# Editing a nanobody against a Streptomyces polyketide synthase

Here is our target, a polyketide synthase from an unclassified Streptomyces, or possibly one domain of it: MSSNIHPHSQEGLEAWLAEQIATHVGVPSGQILPDVDFADHGLESVSAFVLCGDIETYLDLAIEPTAAWDHPTVRALAQYLRGQLDLRDGPELSGLGSAKDHGGAGS

And here is our starting nanobody: EVQLQASGGGFVQPGGSLRLSCAASGATSSFYIMGWFRQAPGKEREFVSAIVDDGGETHYYADSVKGRFTISRDNSKNTVYLQMNSLRAEDTATYYCAWLGSDRMSRGFDYWGQGTQVTVSS

Predicted complex (target, then binder):
């Protein structure tokens, strides 16, 4: 379900991550606090690897499968992911809303 | 007590191949994740690859090594291998195997072997 929040904004990434972690831990997403370590929420090591794979699929973005240990809160991981998206797309391109190739593209 | 022995490093030219081995001794039935990390001089240790035992067997790779490295496990022994193909200068590092004996992520990897040096240079 899409909200009025841009899904790849910092806020959108935090919301999506909280939902994923809540599913792995078995709690409502509102109980996943953005500045609390994933380990303190009860996230298991296997689930942390699965989460990083899900992030790669969701964002079409290459990240380390151990990123959740390096950035162990919803806020920190979302900040890292936003930064990685900026490096991939460039800040000017990510701000345009489209980074498509224009060769032959109509409309 | 678990001990990890990493081996198979060496000097190789760009485009070459090496196979690293990580043998564990001791009680290994409680390990869920068996993996490889590397550390180049002046850089932080970084993830390379892991086998995760999550009811099946799932293999994970850092993006920088996907398609070039293959992790595998010996069916009858407590040994994990890393086949490294198409090696590049940036793969130069000390490679460490690490095994996780805890299912909670708060501890990171519990057991680390001694490193084995991989040097890729023309």

The site combines helices and loops. Binder M105, in CDR3, sits in a hydrophobic pocket formed by target F38, A39, L43, A48, A68 and W69. Binder I33, F47, A50, V52 and Y60 gather around target F49, while binder D103 lies near target E44.

Every structure and change in binding here is computed, with nothing measured. Numbering runs sequentially along each chain, without an antibody scheme. Each mutant is compared with the parent sequence, our best design so far.

## S102A/G108N/F109S

We evaluate S102A/G108N/F109S, and it hurts predicted binding. Of these CDR3 residues, only G108 reaches the target, grazing W69. The mutant has no reliable pose, and so few original contacts cannot explain why.

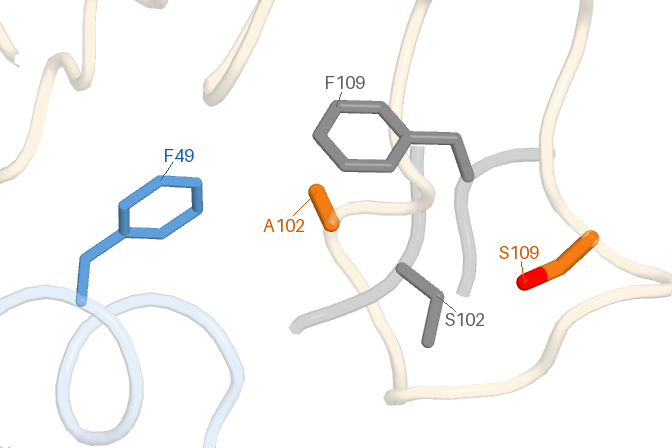
S102A and F109S near target F49, overlaid on the parent pose, with old side chains gray, new ones orange and target residues blue. These views use one predicted model apiece and draw its polar contacts as dashes; the text goes by what most predictions agree on, which may be fewer bonds.

## I33Y/R104S/M105H

Predicted affinity after I33Y/R104S/M105H stands below the parent's. Originally, I33 rests against target S45 and F49, the R104 backbone hydrogen-bonds to target S45, and M105 fills the pocket. Disturbing both hydrophobic patches may be too much, but the mutant cannot be placed well enough to tell.

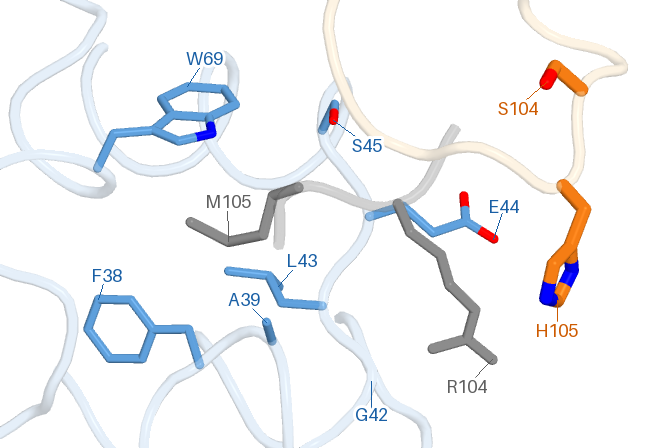
M105H and R104S near target L43, S45 and W69, overlaid on the parent pose.

## Y32W/I33R/D103L

Honestly, Y32W/I33R/D103L looks like a step backward in the prediction. It removes an acid near target E44, but also enlarges the residue touching target V46 and puts a charge where I33 meets target F49. That charge could be costly, though the pose is uncertain.

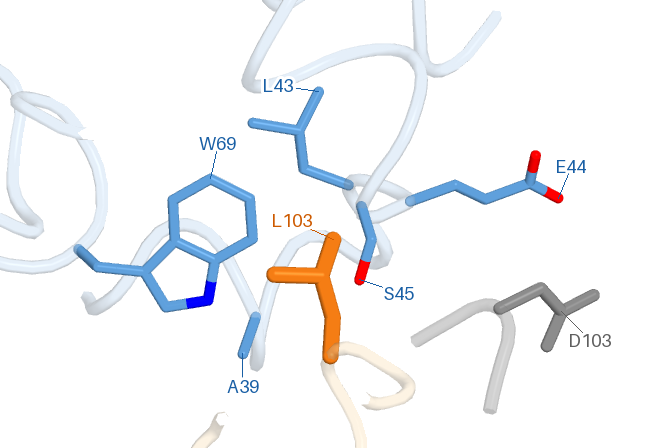
D103L near target E44 and S45, overlaid on the parent pose.

## M105W

Introduced into the parent sequence, M105W produces essentially no change in predicted binding. Tryptophan touches the same pocket residues as methionine. Binder D54 gains contact with target V46, and the S106 backbone bonds to target S45. The pocket apparently accepts bulk without rewarding it, so we keep methionine.

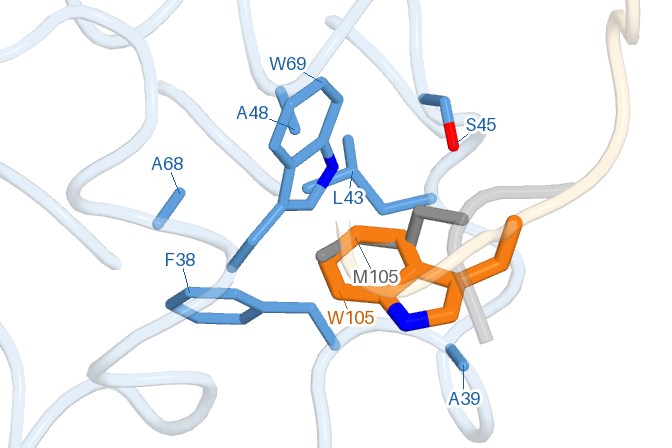
M105W among target F38, L43, A48 and W69.

## F109Y

With F109Y, modelled engagement of the target wanes. F109 has no lasting target contact, yet one added hydroxyl leaves the pose unresolved. The contacts offer no explanation.

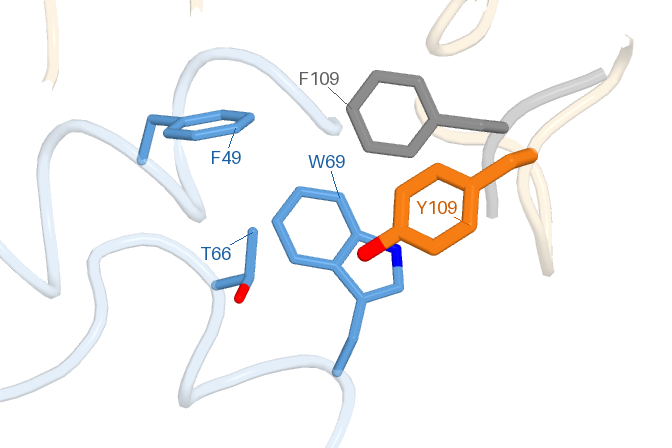
F109Y near target F49, T66 and W69, overlaid on the parent pose.

## A50W/M105N/G108R

Following A50W/M105N/G108R, the complex is predicted to be less stable. Large side chains replace small ones beside target F49 and W69, and the pocket's methionine turns polar. Crowding or lost hydrophobic contact could be responsible, but no dependable pose emerges.

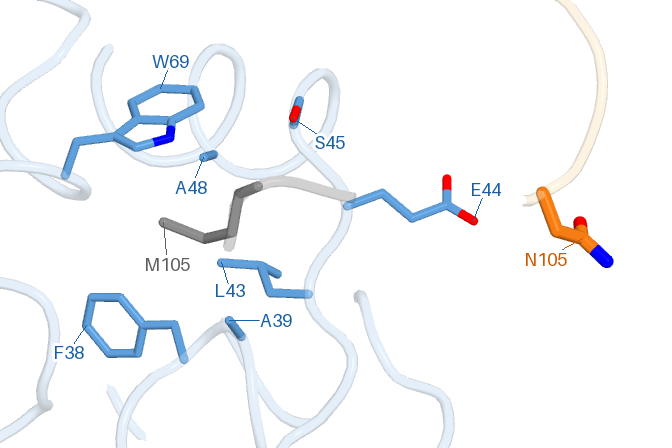
M105N near target F38, L43 and W69, overlaid on the parent pose.

## T58L

We test T58L, and it helps predicted binding. In CDR2, threonine makes no persistent contact, whereas leucine just reaches target V50. Binder D54 also settles against target V46. The longer, nonpolar side chain may extend the hydrophobic edge of the interface. This becomes our parent sequence.

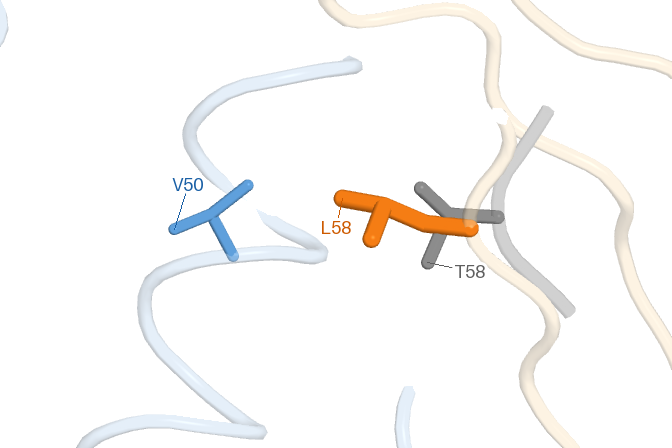
T58L beside target V50.

## L58I/D103Y/R107D/G108A

After L58I/D103Y/R107D/G108A, computed affinity falls below the parent's. Y103 forms a backbone hydrogen bond with target S45, and A108 leans on target W69. However, position 58 leaves target V50, and 107 leaves W69. Binder F47 shifts off target F49, and binder K66 loses its salt bridge to target E56. The losses seem to outweigh the gains.

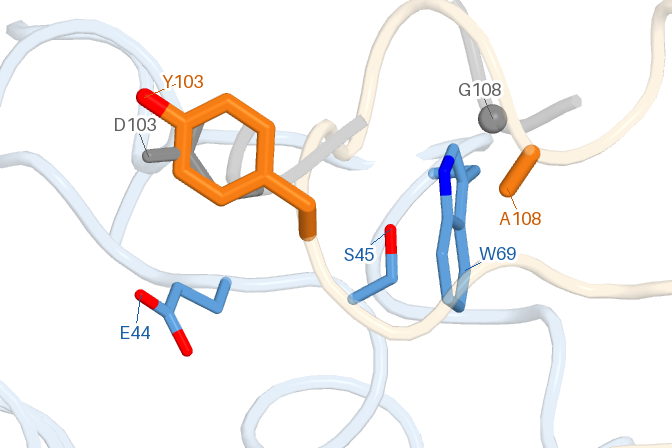
D103Y and G108A near target E44, S45 and W69.

## D54E/L58A/R104P/G108I

Frankly, D54E/L58A/R104P/G108I looks like a big step backward in the model. The parent's R104 hydrogen-bonds to target A39 and S45, and proline lacks both its side-chain and backbone donors. The other edits alter contacts with target V46, V50 and W69. Without a trustworthy pose, we cannot apportion blame.

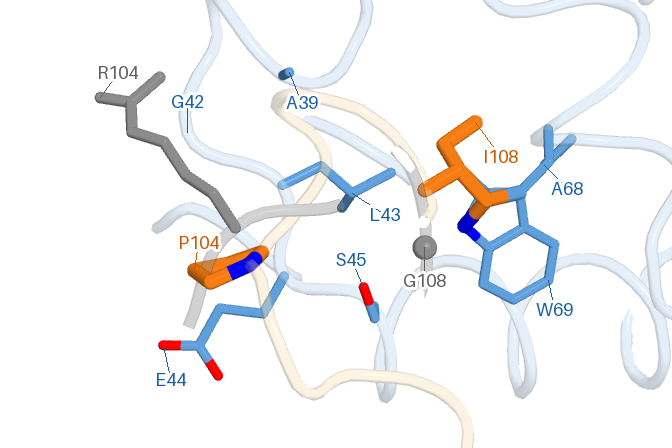
R104P and G108I near target A39, S45 and W69.

## L100D/R104M/M105H

Put into the parent sequence, L100D/R104M/M105H produces no net change in predicted binding. H105 leaves the pocket, but M104 moves in against target F38, L43, A48, A68 and W69. D100 only skims target S45, where leucine made firmer contact. The neighboring methionine appears to compensate, and our parent stays.

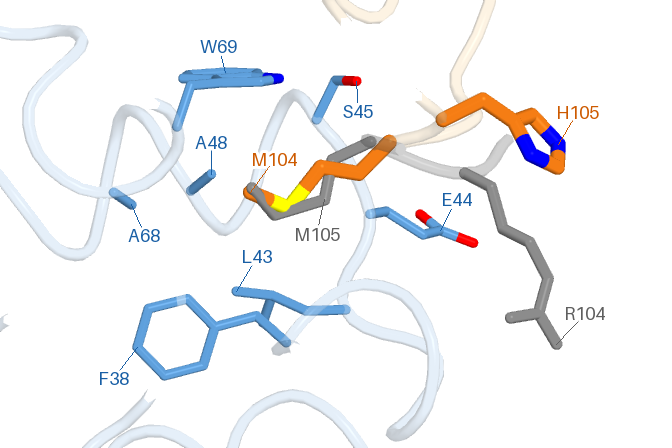
R104M and M105H near target F38, L43 and W69.

## L100D/D103R/M105F

Predicted engagement intensifies greatly with L100D/D103R/M105F. Position 103 swaps repulsion for a salt bridge with target E44, touches target V46 and hydrogen-bonds with target S45. D100 also bonds to S45. F105 fills the pocket, reaches target P72 and bonds to target W69 through its backbone. Each edit plausibly contributes, and we carry all three forward.

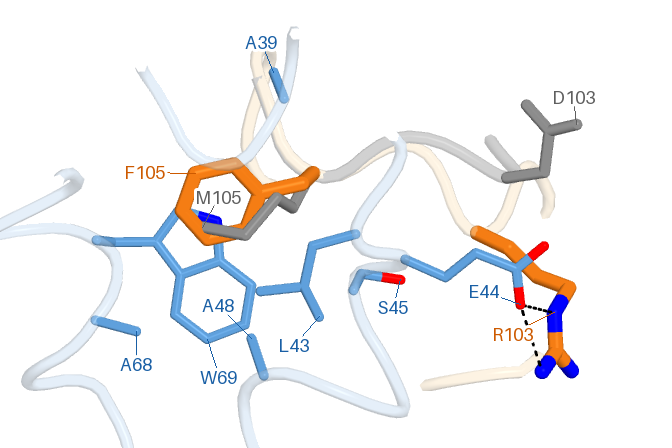
M105F and D103R near target E44, S45 and W69.

## D54Y/L58V/R103Y

Following D54Y/L58V/R103Y, the modelled complex is far less stable. Y54 keeps contact with target V46, but the shorter V58 misses target V50. Y103 still lies against target E44, without the charge for a salt bridge, which may account for part of the drop.

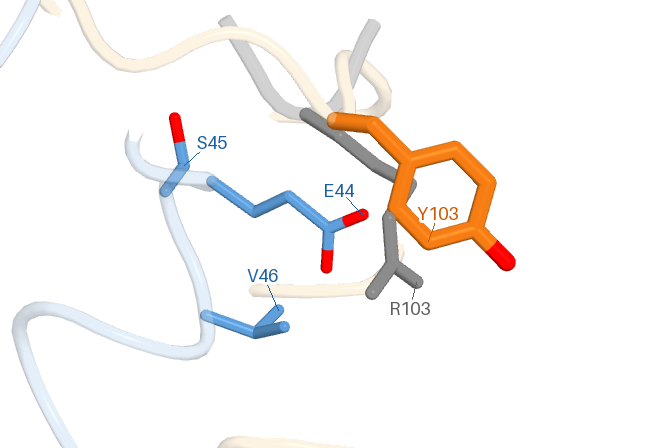
R103Y beside target E44, S45 and V46.

## D53K/D100G/R103I/F105Y

We evaluate D53K/D100G/R103I/F105Y, which badly hurts predicted binding. Position 53 still grazes target V46, but G100 loses the bond to target S45, I103 loses the salt bridge, and Y105 is out of the pocket. CDR3 seems to have given up most of its grip.

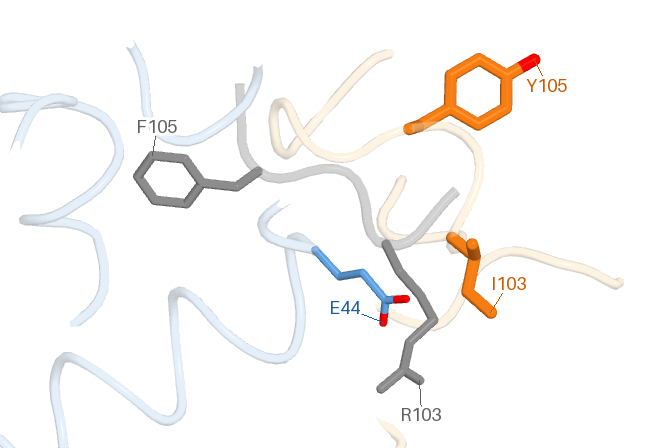
F105Y and R103I near target E44, with the parent overlaid on the new pose.

## R103E

Expected affinity after R103E stands far below the parent's. Here we have one edit in isolation. Glutamate keeps a backbone bond with target S45 but cannot pair with target E44. Binder D100 loses its bond to S45, and binder F105 loses its bond to target W69, although other backbone bonds form. Charge probably matters here, perhaps together with loop shape.

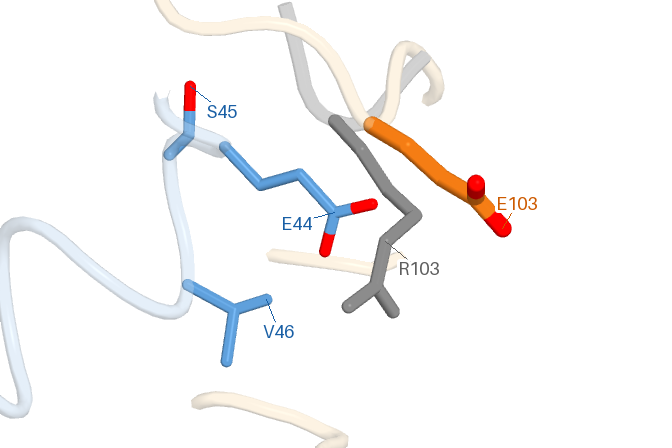
R103E beside target E44, S45 and V46.

## L58I/R103I/F105N/G108N

Honestly, L58I/R103I/F105N/G108N looks like a major setback in the prediction. It removes the charge facing target E44, makes the pocket residue polar, and alters light contacts with target V50 and W69. The first two changes are natural suspects, but no convincing pose lets us check.

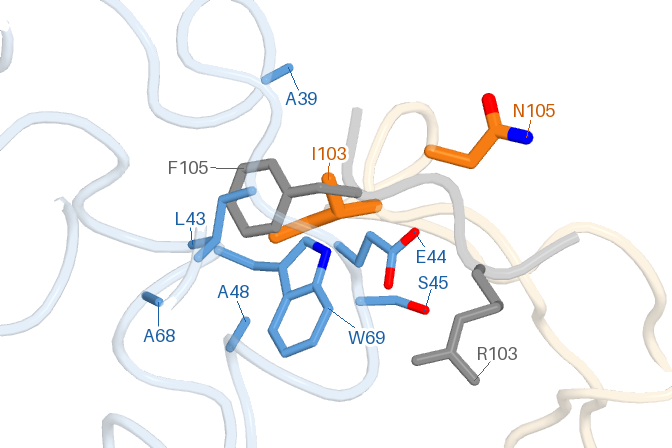
F105N and R103I near target L43, E44 and W69, overlaid on the parent pose.

## L58T/R103K/R104I/F105M

Introduced into the parent sequence, L58T/R103K/R104I/F105M produces a large predicted loss in binding. K103 keeps the salt bridge to target E44, M105 occupies the pocket, and I104 touches target G42. Contacts with target V46, V50 and P72 disappear from positions 103, 58 and 105, respectively. So a salt bridge and a filled pocket do not appear sufficient.

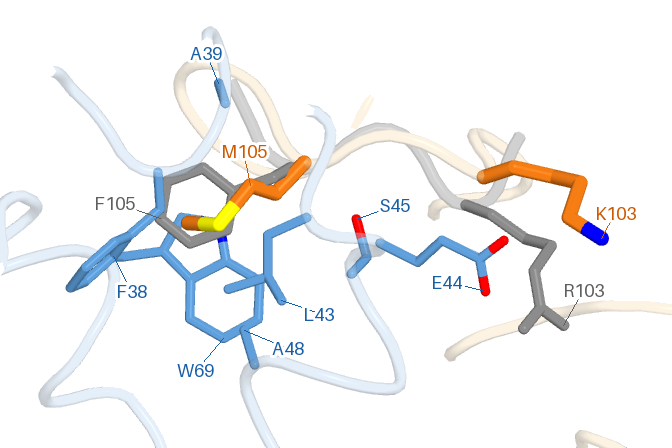
F105M and R103K near target L43, E44 and W69.

## D53W/L58T/R103E/F105M

Computed engagement wanes sharply with D53W/L58T/R103E/F105M. W53 and T58 lose touch with target V46 and V50. M105 stays in the pocket, while E103 sets acid against acid at target E44. Given what R103E does alone, it is the likeliest cause.

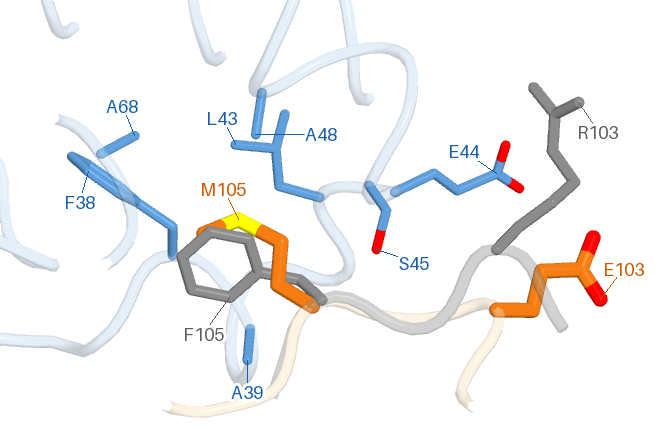
F105M and R103E near target L43, E44 and A48.

## M34H/D53W/G101R/F105M

Following M34H/D53W/G101R/F105M, the complex is predicted to be more stable. H34 and R101, like the residues they replace, make no sustained contact, and position 53 still grazes target V46. M105 fills the pocket and forms a backbone bond with target L43.

Notice that binder S102 now hydrogen-bonds to the backbone of target S45 and V46, while R103 loses its salt bridge. The loop may have found a better fit, though we cannot credit any single edit. This becomes the parent sequence.

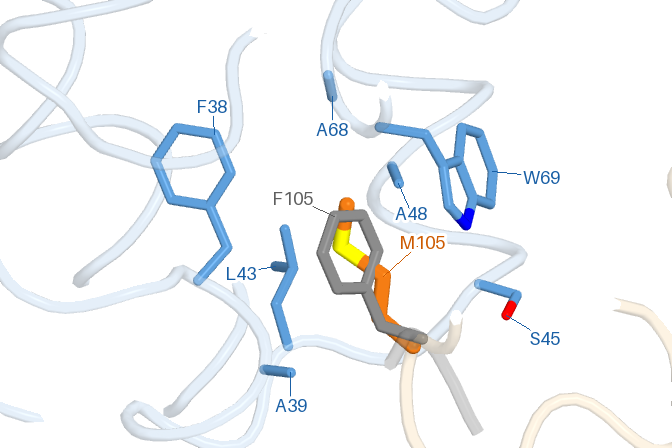
F105M among target F38, L43, A48 and W69.

## V52L/W53F/D54E

We test V52L/W53F/D54E, and predicted binding suffers greatly. L52 keeps target F49 but loses V46, F53 slips off V46, and E54 keeps V46 but loses V50. Binder R104 also loses a salt bridge with target D40. Longer side chains at 52 and 54 may spoil the close fit of CDR2.

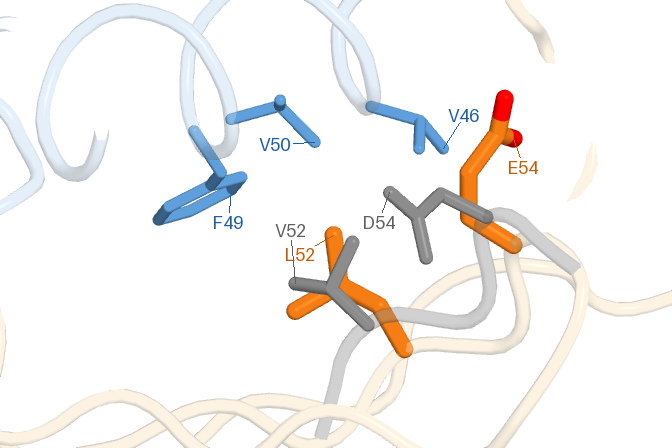
V52L and D54E near target V46, F49 and V50.

## What this target wants

Our best design carries M34H/D53W/T58L/L100D/G101R/D103R, with methionine restored at 105: EVQLQASGGGFVQPGGSLRLSCAASGATSSFYIHGWFRQAPGKEREFVSAIVWDGGELHYYADSVKGRFTISRDNSKNTVYLQMNSLRAEDTATYYCAWDRSRRMSRGFDYWGQGTQVTVSS

It is predicted to bind far better than the start, with moderate confidence in the modelled interface.

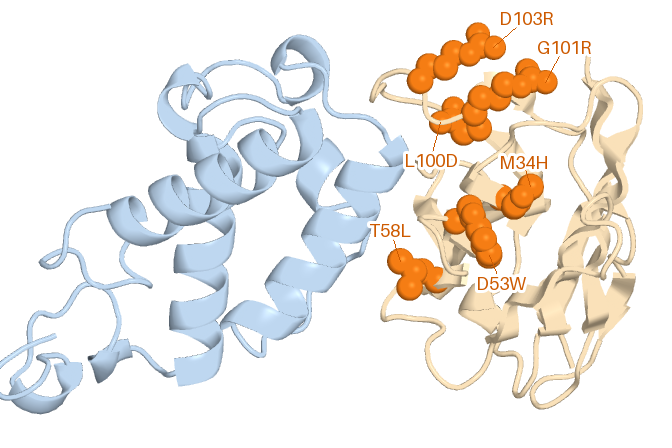
The whole final complex, with the target pale blue, the binder pale orange and side chains that differ from the start as orange spheres.

The predictions favor a sizable hydrophobic side chain in the pocket lined by target F38, L43 and W69. Methionine, phenylalanine and tryptophan all fit at binder position 105. Histidine there breaks even only in a mutant where M104 takes over.

They also favor a nonpolar cover over target V46, F49 and V50, supplied by binder I33, F47, A50, V52, Y60 and F109, with D54 alongside. Leucine at 58 is preferred over threonine.

Around the pocket, the predictions favor polar partners: binder S102 for the backbone of target S45 and V46, and binder R104 for target A39 and D40. Arginine at 103 suits the neighborhood of target E44, although its salt bridge is absent from the final model.

The clearest things to avoid are glutamate at 103 and tyrosine at 109, each unfavorable on its own. With less certainty, since these edits come in groups, the predictions argue against leaving the pocket empty or enlarging binder positions 33, 50, 52 and 54.